# Refining a minibinder against ribosomal protein L29

The target is the 50S ribosomal protein L29 from Planctomycetota.

Target sequence: MLKDRSRIERQLTFSQQQLSVIEAKLETDGVTGKARTKNPVWRKLSAEHRQLRRRLYAVAALEKREADAAQRKADKANGVAAPVEA

Starting binder: SSEAARMIQEIKDLMKKGDFEKAFDKLKDLYVNHADEIDSVEEVEFLLNFALEELKKAGSKGEPYGVLIISTLVMLIQRKKEQQ

Predicted starting complex, target first:
């Protein structure tokens, strides 16, 4: 789980950097705006970036769901333990 | 390590064949997943010089993967130098 998140984050950081590189190259070549989105390499890198963002969001959502469940379990255990002070 | 050295050789072979898209894809894998396995920054500097020569031979056929390959190699060199 944590290894997968770290790998996805590295891939996402790299993807963002390379997307910026291709955008700068296209701008230098005079390709801007909508024409930029029709470039096949830009489309490939953009799609990969979006896929990685969705995967990271899914991992983060799973982690939050697990953390919330663990917190509710801990709260229940503490509540049961607290009345024992008799 | 021998794994990173093998990946570097594969990247060289792909560029010699003119397959810069696959060369970039393999270089991405090297950078993202295997950067720490590269023995020295000199090894990456040799790869950069190799890539520049192959892209010079390829001309426009290497673009736009050429800029992506060079950018990645520069970033890899910078990362290795910071670790030293």
């Amino acid at each position: 789980m944590l290894k997968d998140r770290s790998r996805i984050e590295r891939q996402l950081t790299f993807s963002q950097q390379q997307l910026s590189v291709i955008e700068a190259k296209l701008e230098t070549d005079g390709v801007t705006g909508k024409a930029r989105t029709k470039n096949p390499v830009w489309r490939k890198l953009s799609a990969e970036h979006r896929q990685l963002r969705r995967r990271l969001y899914a991992v983060a959502a799973l982690e939050k769901r697990e953390a919330d469940a663990a917190q509710r379990k801990a709260d229940k255990a503490n509540g049961v333990a607290a009345p024992v002070e008799a | 390590s021998s794994e990173a050295a093998r990946m570097i050789q594969e990247i060289k072979d792909l560029m010699k064949k003119g397959d810069f898209e696959k060369a970039f894809d393999k270089l991405k894998d090297l950078y993202v997943n295997h950067a720490d396995e590269i023995d020295s920054v000199e090894e990456v500097e040799f790869l950069l010089n190799f890539a520049l020569e192959e892209l010079k031979k390829a001309g426009s056929k290497g673009e736009p993967y050429g800029v992506l390959i060079i950018s990645t190699l520069v970033m890899l060199i910078q990362r290795k130098k910071e670790q030293q």

All structures and effects described here are computed from models of the interface, not measured.

## Step 1: K17A and F24Y

Together, K17A and F24Y are predicted to boost binding, and the variant becomes the current lead. In binder helix 2, F24 rests against target F14 and Q18. Tyrosine keeps a ring beside Q18 and adds a hydrogen bond to it, while binder L68 picks up target I22. Position 17 has no lasting contact either way, so the new hydroxyl is the likelier contributor.

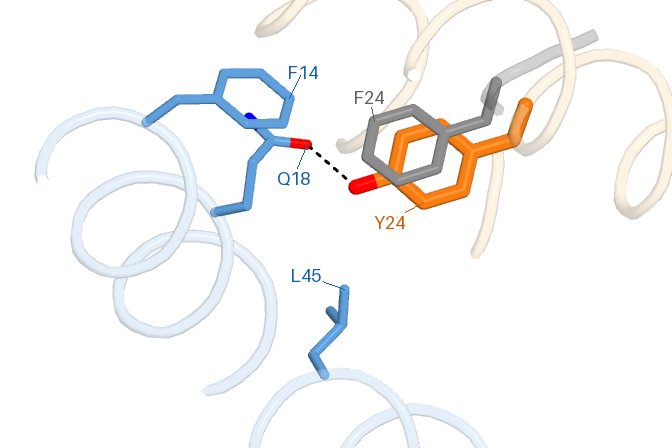
F24Y near target F14, Q18 and L45, with the old side chain gray, the new one orange and target residues blue. The close-ups each come from a single predicted structure, whose polar contacts are dashed; the text follows the consensus of the predictions, so the two can differ.

## Step 2: V32P and Y65R

With V32P and Y65R, the modelled interaction gets much weaker, so both are dropped. Proline still touches target Q11 and adds F14, and arginine lies against target V41 as tyrosine did. Binder E63, however, loses its salt bridge to target K25. Proline may strain helix 2, and a charge may suit the hydrophobic V41 poorly.

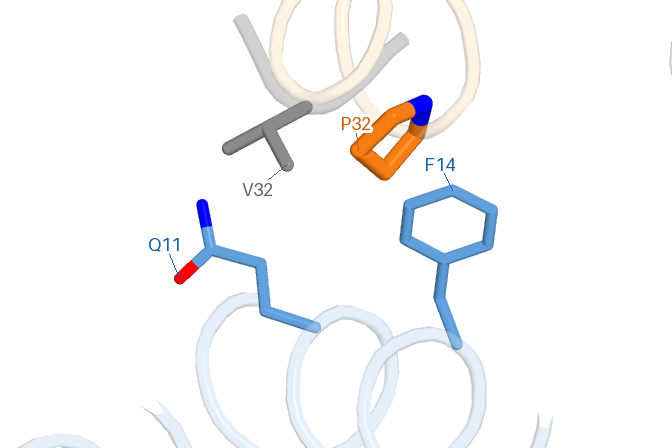
V32P beside target Q11 and F14.

## Step 3: Y24M and K28V

Y24M with K28V is expected to give a weaker binder, and the lead stays. Methionine hardly reaches target Q18 and lacks tyrosine's hydrogen bond. Valine keeps the contact with target F14 but cannot replace lysine's salt bridge to E48. Binder E63 and S71 also lose their bonds to target K25 and Q18, so the cost plausibly lies in missing polar partners.

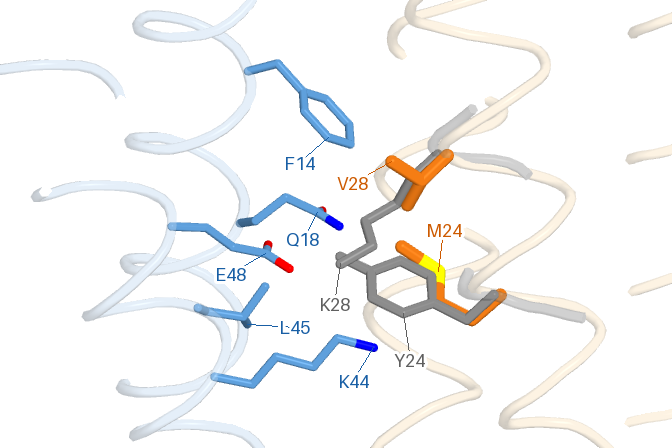
K28V and Y24M with target F14, Q18, K44, L45 and E48.

## Step 4: E21D and R79I

E21D and R79I leave predicted binding about level and are not adopted. Aspartate forms a salt bridge with target K44, which glutamate only grazes in this model, and isoleucine removes a positive charge near target R10. Binder D25 now sits near the like-charged target E48, perhaps offsetting those gains.

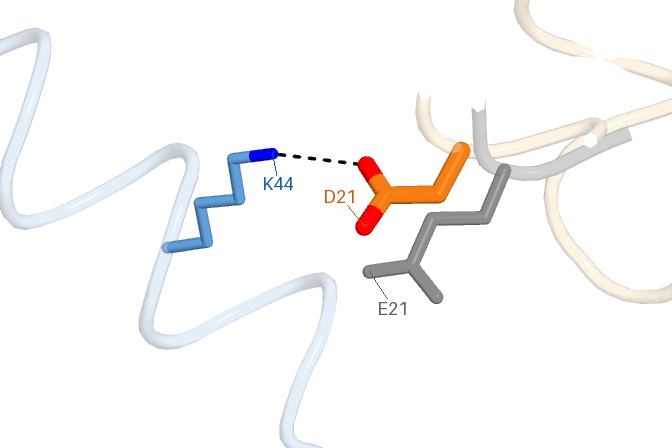
E21D next to target K44.

## Step 5: Y31F and E63L

The pair Y31F and E63L is predicted to diminish binding sharply and is set aside. Phenylalanine preserves the ring contact with target F14. In helix 4, leucine gives up glutamate's packing and salt bridge with target K25 and finds no replacement. That pairing seems to matter more than relief from the nearby negative charge of target D29, though the lost tyrosine hydroxyl could also contribute.

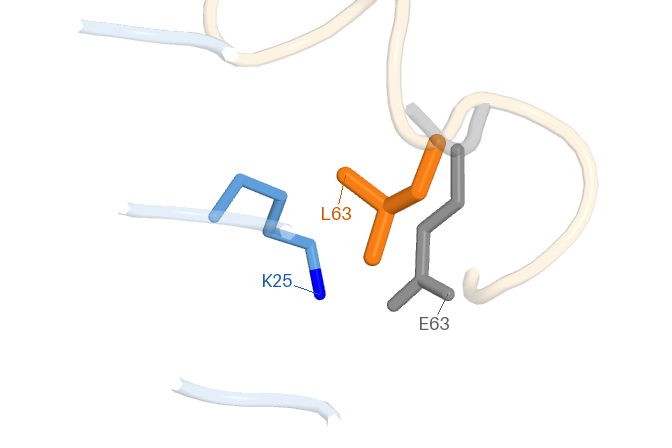
E63L alongside target K25.

## Step 6: L52E and P64L

After L52E and P64L, the modelled interaction gets stronger, and both swaps enter the current lead. Binder position 52, in helix 3, stays clear of the target. In helix 4, leucine retains proline's contacts with target I22 and V41 and extends to L26. Fuller coverage of this hydrophobic patch probably explains the gain, even though binder V67 slips off target V21.

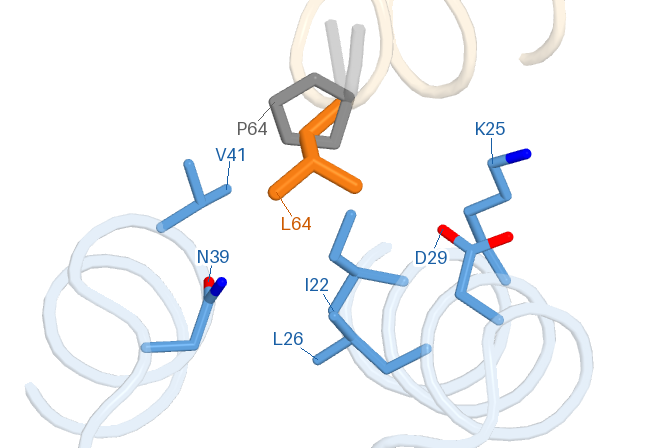
P64L among target I22, K25, L26, D29, N39 and V41.

## Step 7: E21R and V67I

E21R and V67I make for an expected weaker binder, so neither is kept. Arginine forfeits the salt bridge to target K44, and binder K28 and R79 end up near the like charges of target K44 and R10. Isoleucine meets target K25 just as valine does, but binder L64 and L68 lose target L26 and V21. Both charge and packing may suffer.

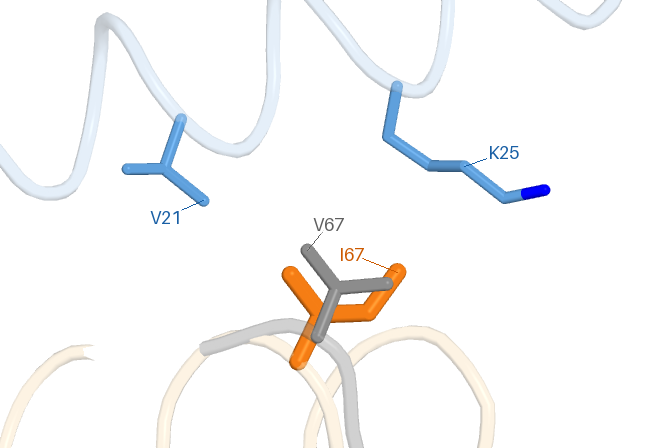
V67I with target V21 and K25.

## Step 8: V32A and T72I

Swapping in V32A and T72I is predicted to diminish binding greatly, leaving the lead unchanged. Alanine no longer reaches target F14. Isoleucine still touches F14 but cannot make threonine's hydrogen bond to target Q18. The binder shifts position, and its E21 and D25 both release target K44, which suggests that one or both original residues help fix the orientation.

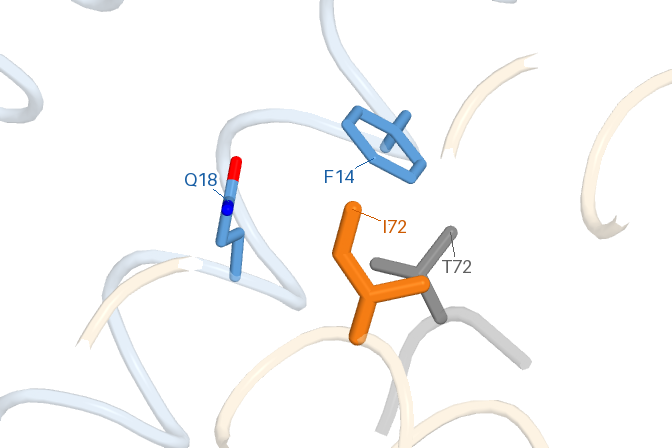
T72I facing target F14 and Q18.

## Step 9: L64K and S71L

The variant carrying L64K and S71L is expected to be a far weaker binder and is discarded. It cannot be placed reliably on the target, so its contacts are unknown. Lysine would bring charge to the hydrophobic patch of target I22, L26 and V41. Leucine would crowd the spot where serine touches target V21 and hydrogen-bonds to Q18.

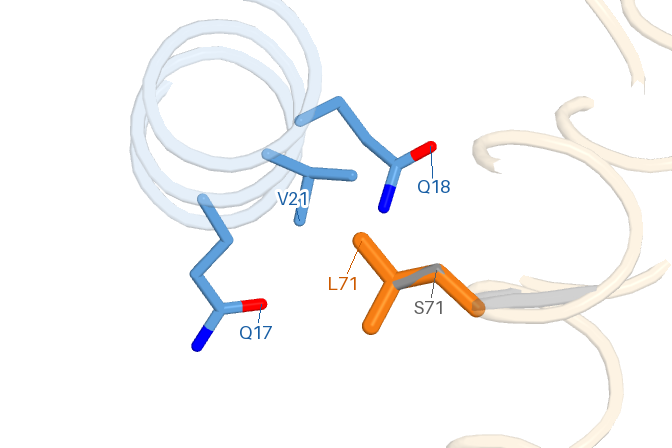
S71L, overlaid on the earlier design's pose, with target Q17, Q18 and V21.

## Step 10: E63D and L68R

E63D and L68R leave the modelled interaction much weaker, with no dependable binding position, and the lead stands. Binder L68 normally nestles among target Q18, V21, I22 and L45, a largely nonpolar site where arginine is probably costly to bury. The shorter aspartate may also struggle to reach target K25.

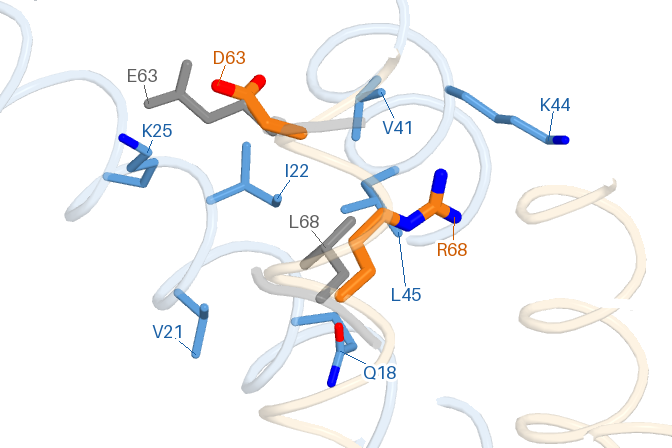
L68R and E63D with target Q18, V21, I22, K25, V41, K44 and L45.

## Step 11: E21Q, V32T and Y65F

Combining E21Q, V32T and Y65F is predicted to diminish binding substantially, and none carries forward. Neutral glutamine loses the salt bridge to target K44. Threonine, shaped like valine but more polar, loses contact with target F14. Phenylalanine keeps target V41 and adds K44, while binder L68 leaves target V21. The lost contacts appear to outweigh the new one.

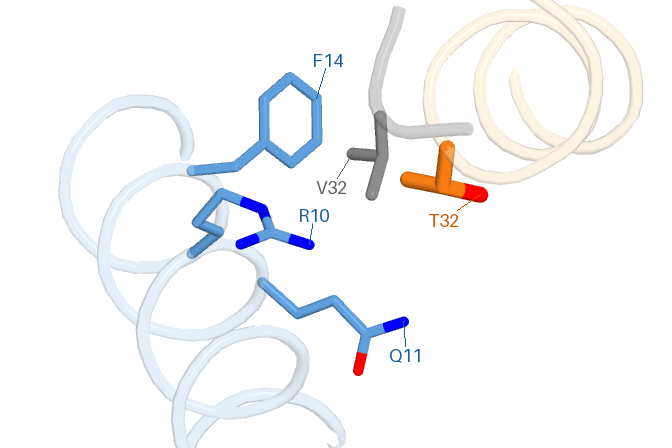
V32T near target R10, Q11 and F14.

## Step 12: K28R and L68E

With K28R and L68E, the design is expected to be a much weaker binder and is passed over. Its placement on the target is too uncertain to read. Arginine could in principle keep lysine's salt bridge to target E48, whereas glutamate puts charge among target V21, I22 and L45. Alongside step 10, this suggests that binder position 68 tolerates neither sign of charge.

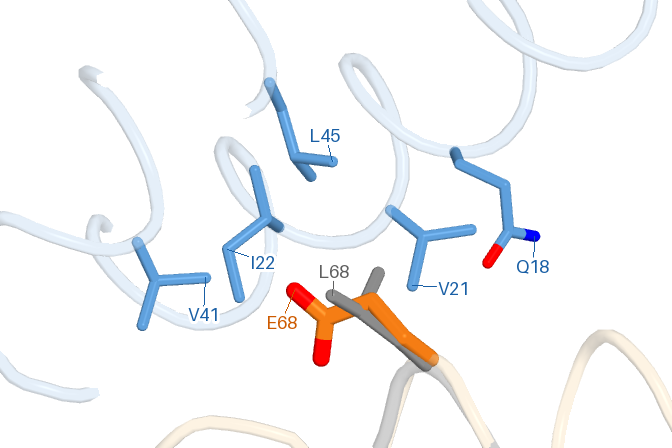
L68E, superimposed on the earlier design's pose, with target Q18, V21, I22, V41 and L45.

## Step 13: D29I, N33D and E82A

D29I, N33D and E82A are jointly predicted to boost binding, and all three join the current lead. In helix 2, N33 only brushes target R10, whereas aspartate lies against R7 and forms salt bridges with both arginines. Binder L64 also gains target K25. Binder positions 29 and 82 make no stable contact before or after, so charge matching at 33 is the most plausible cause.

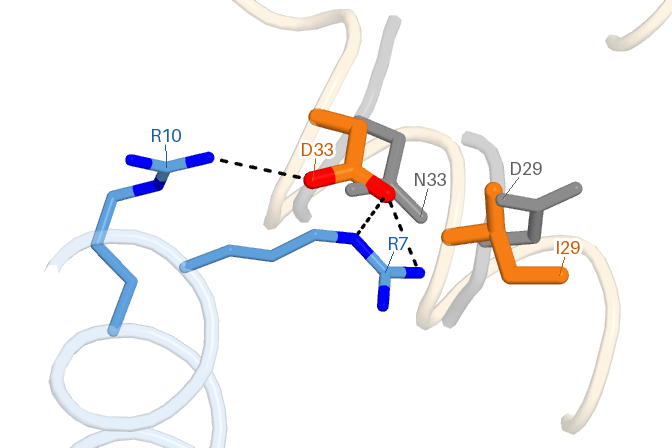
N33D and D29I, shown with target R7 and R10.

## Step 14: S60P and K81R

S60P and K81R make little difference to the modelled interaction, and the lead is retained. Both positions are in binder helix 4, and neither engages the target with its old or new side chain.

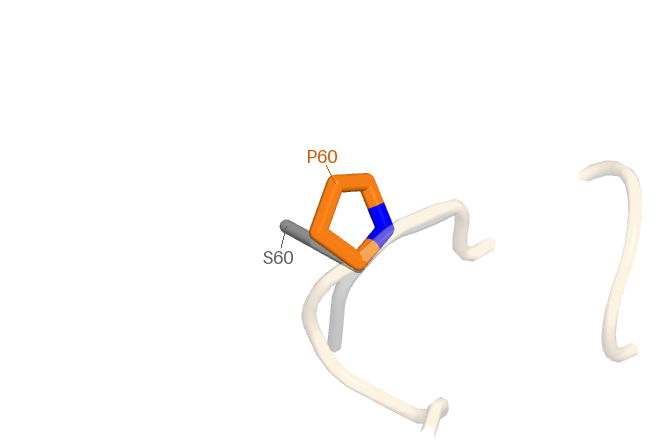
S60P, with no target residue close enough to draw.

## Step 15: K28P and V67W

Under K28P and V67W, the modelled interaction gets far weaker, so both are rejected. Proline still touches target F14 but, like valine in step 3, loses the salt bridge to E48; it may also distort helix 2. Tryptophan's bulk buys nothing beyond the existing contact with target K25, and binder Y24 stops resting against target Q18.

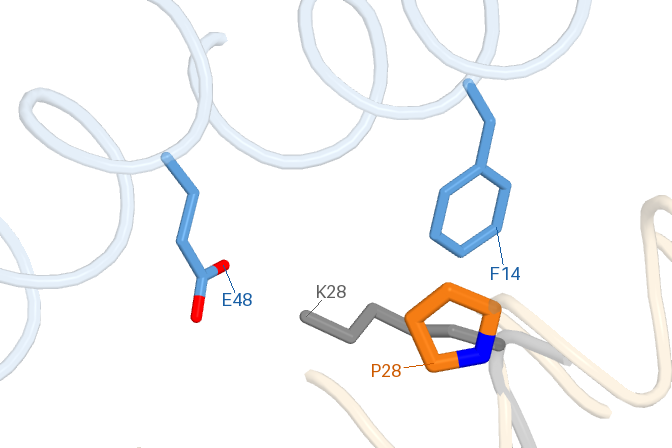
K28P beside target F14 and E48.

## Step 16: E43L and S60P

E43L with S60P is expected to bind about as well as the lead, which stays in place. Binder position 43, in helix 3, makes no lasting target contact as glutamate or leucine, and position 60 again makes none, consistent with the flat result.

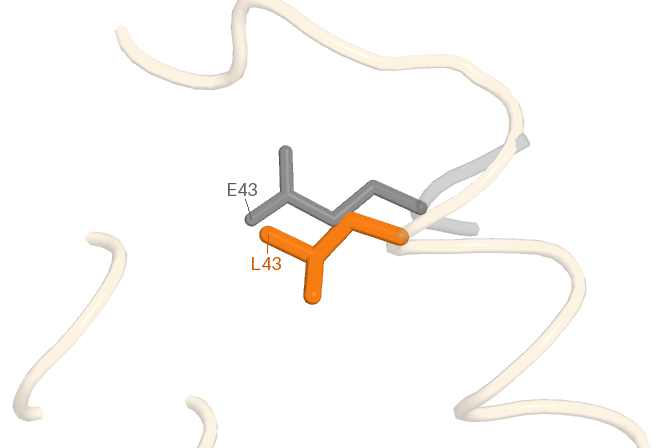
E43L, with no target residue near enough to show.

## Step 17: V67A, S71R and M75I

V67A, S71R and M75I are predicted to diminish binding and are left out. Alanine loses target K25 and only skims V21. Arginine keeps V21 but drops serine's hydrogen bond to target Q18, and isoleucine holds target F14 without methionine's reach to Q17. Binder V32 and L64 also lose target F14 and L26, so several small losses may add up.

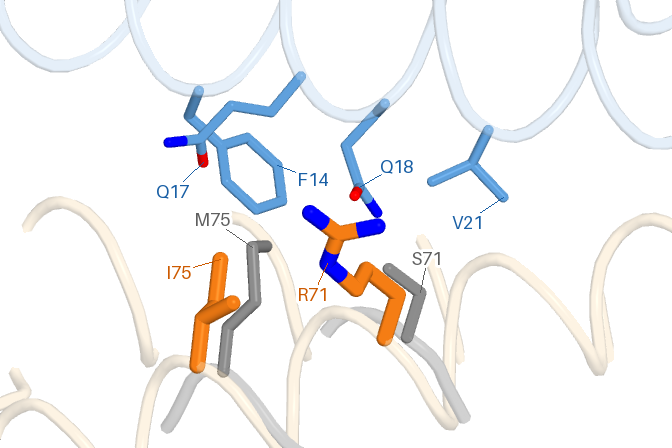
S71R and M75I with target F14, Q17, Q18 and V21.

## The resulting design

The best design is the lead from step 13, carrying K17A, F24Y, D29I, N33D, L52E, P64L and E82A. It is expected to be a much stronger binder than the start, with a confidently modelled interface.

Final binder: SSEAARMIQEIKDLMKAGDFEKAYDKLKILYVDHADEIDSVEEVEFLLNFAEEELKKAGSKGELYGVLIISTLVMLIQRKKAQQ

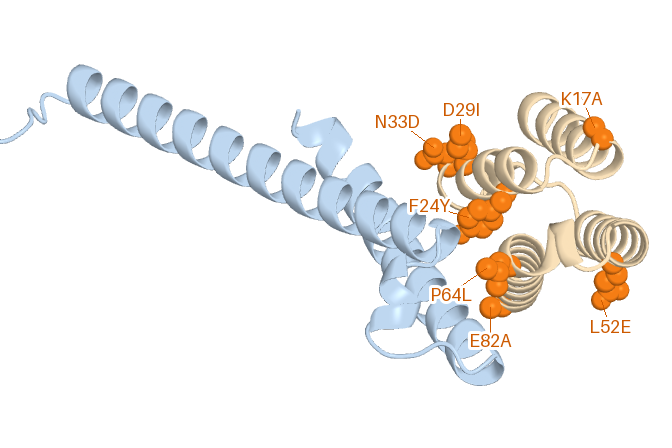
The whole final complex, with the target pale blue, the binder pale orange and side chains that differ from the start as orange spheres.

## What this target wants

Binder helices 2 and 4 carry the interface. Because the swaps come in groups, individual preferences are inferred.

The predictions favor leucine at binder positions 64 and 68, covering target V21, I22, L26, V41 and L45, with Y65 and V67 alongside. Target F14 is best surrounded by binder Y31, V32 and M75, while target Q18 favors hydrogen-bonding partners: tyrosine at 24, serine at 71 and threonine at 72.

Around this core, the models favor complementary charges: binder D33 for target R7 and R10, acids at 21 and 25 for target K44, binder K28 for target E48, and binder E63 for target K25.

They disfavor charge at binder positions 64 and 68, proline at 28 or 32, a smaller or more polar residue at 32, bulky replacements at 67 and 71, and swaps that give up these salt bridges or hydrogen bonds.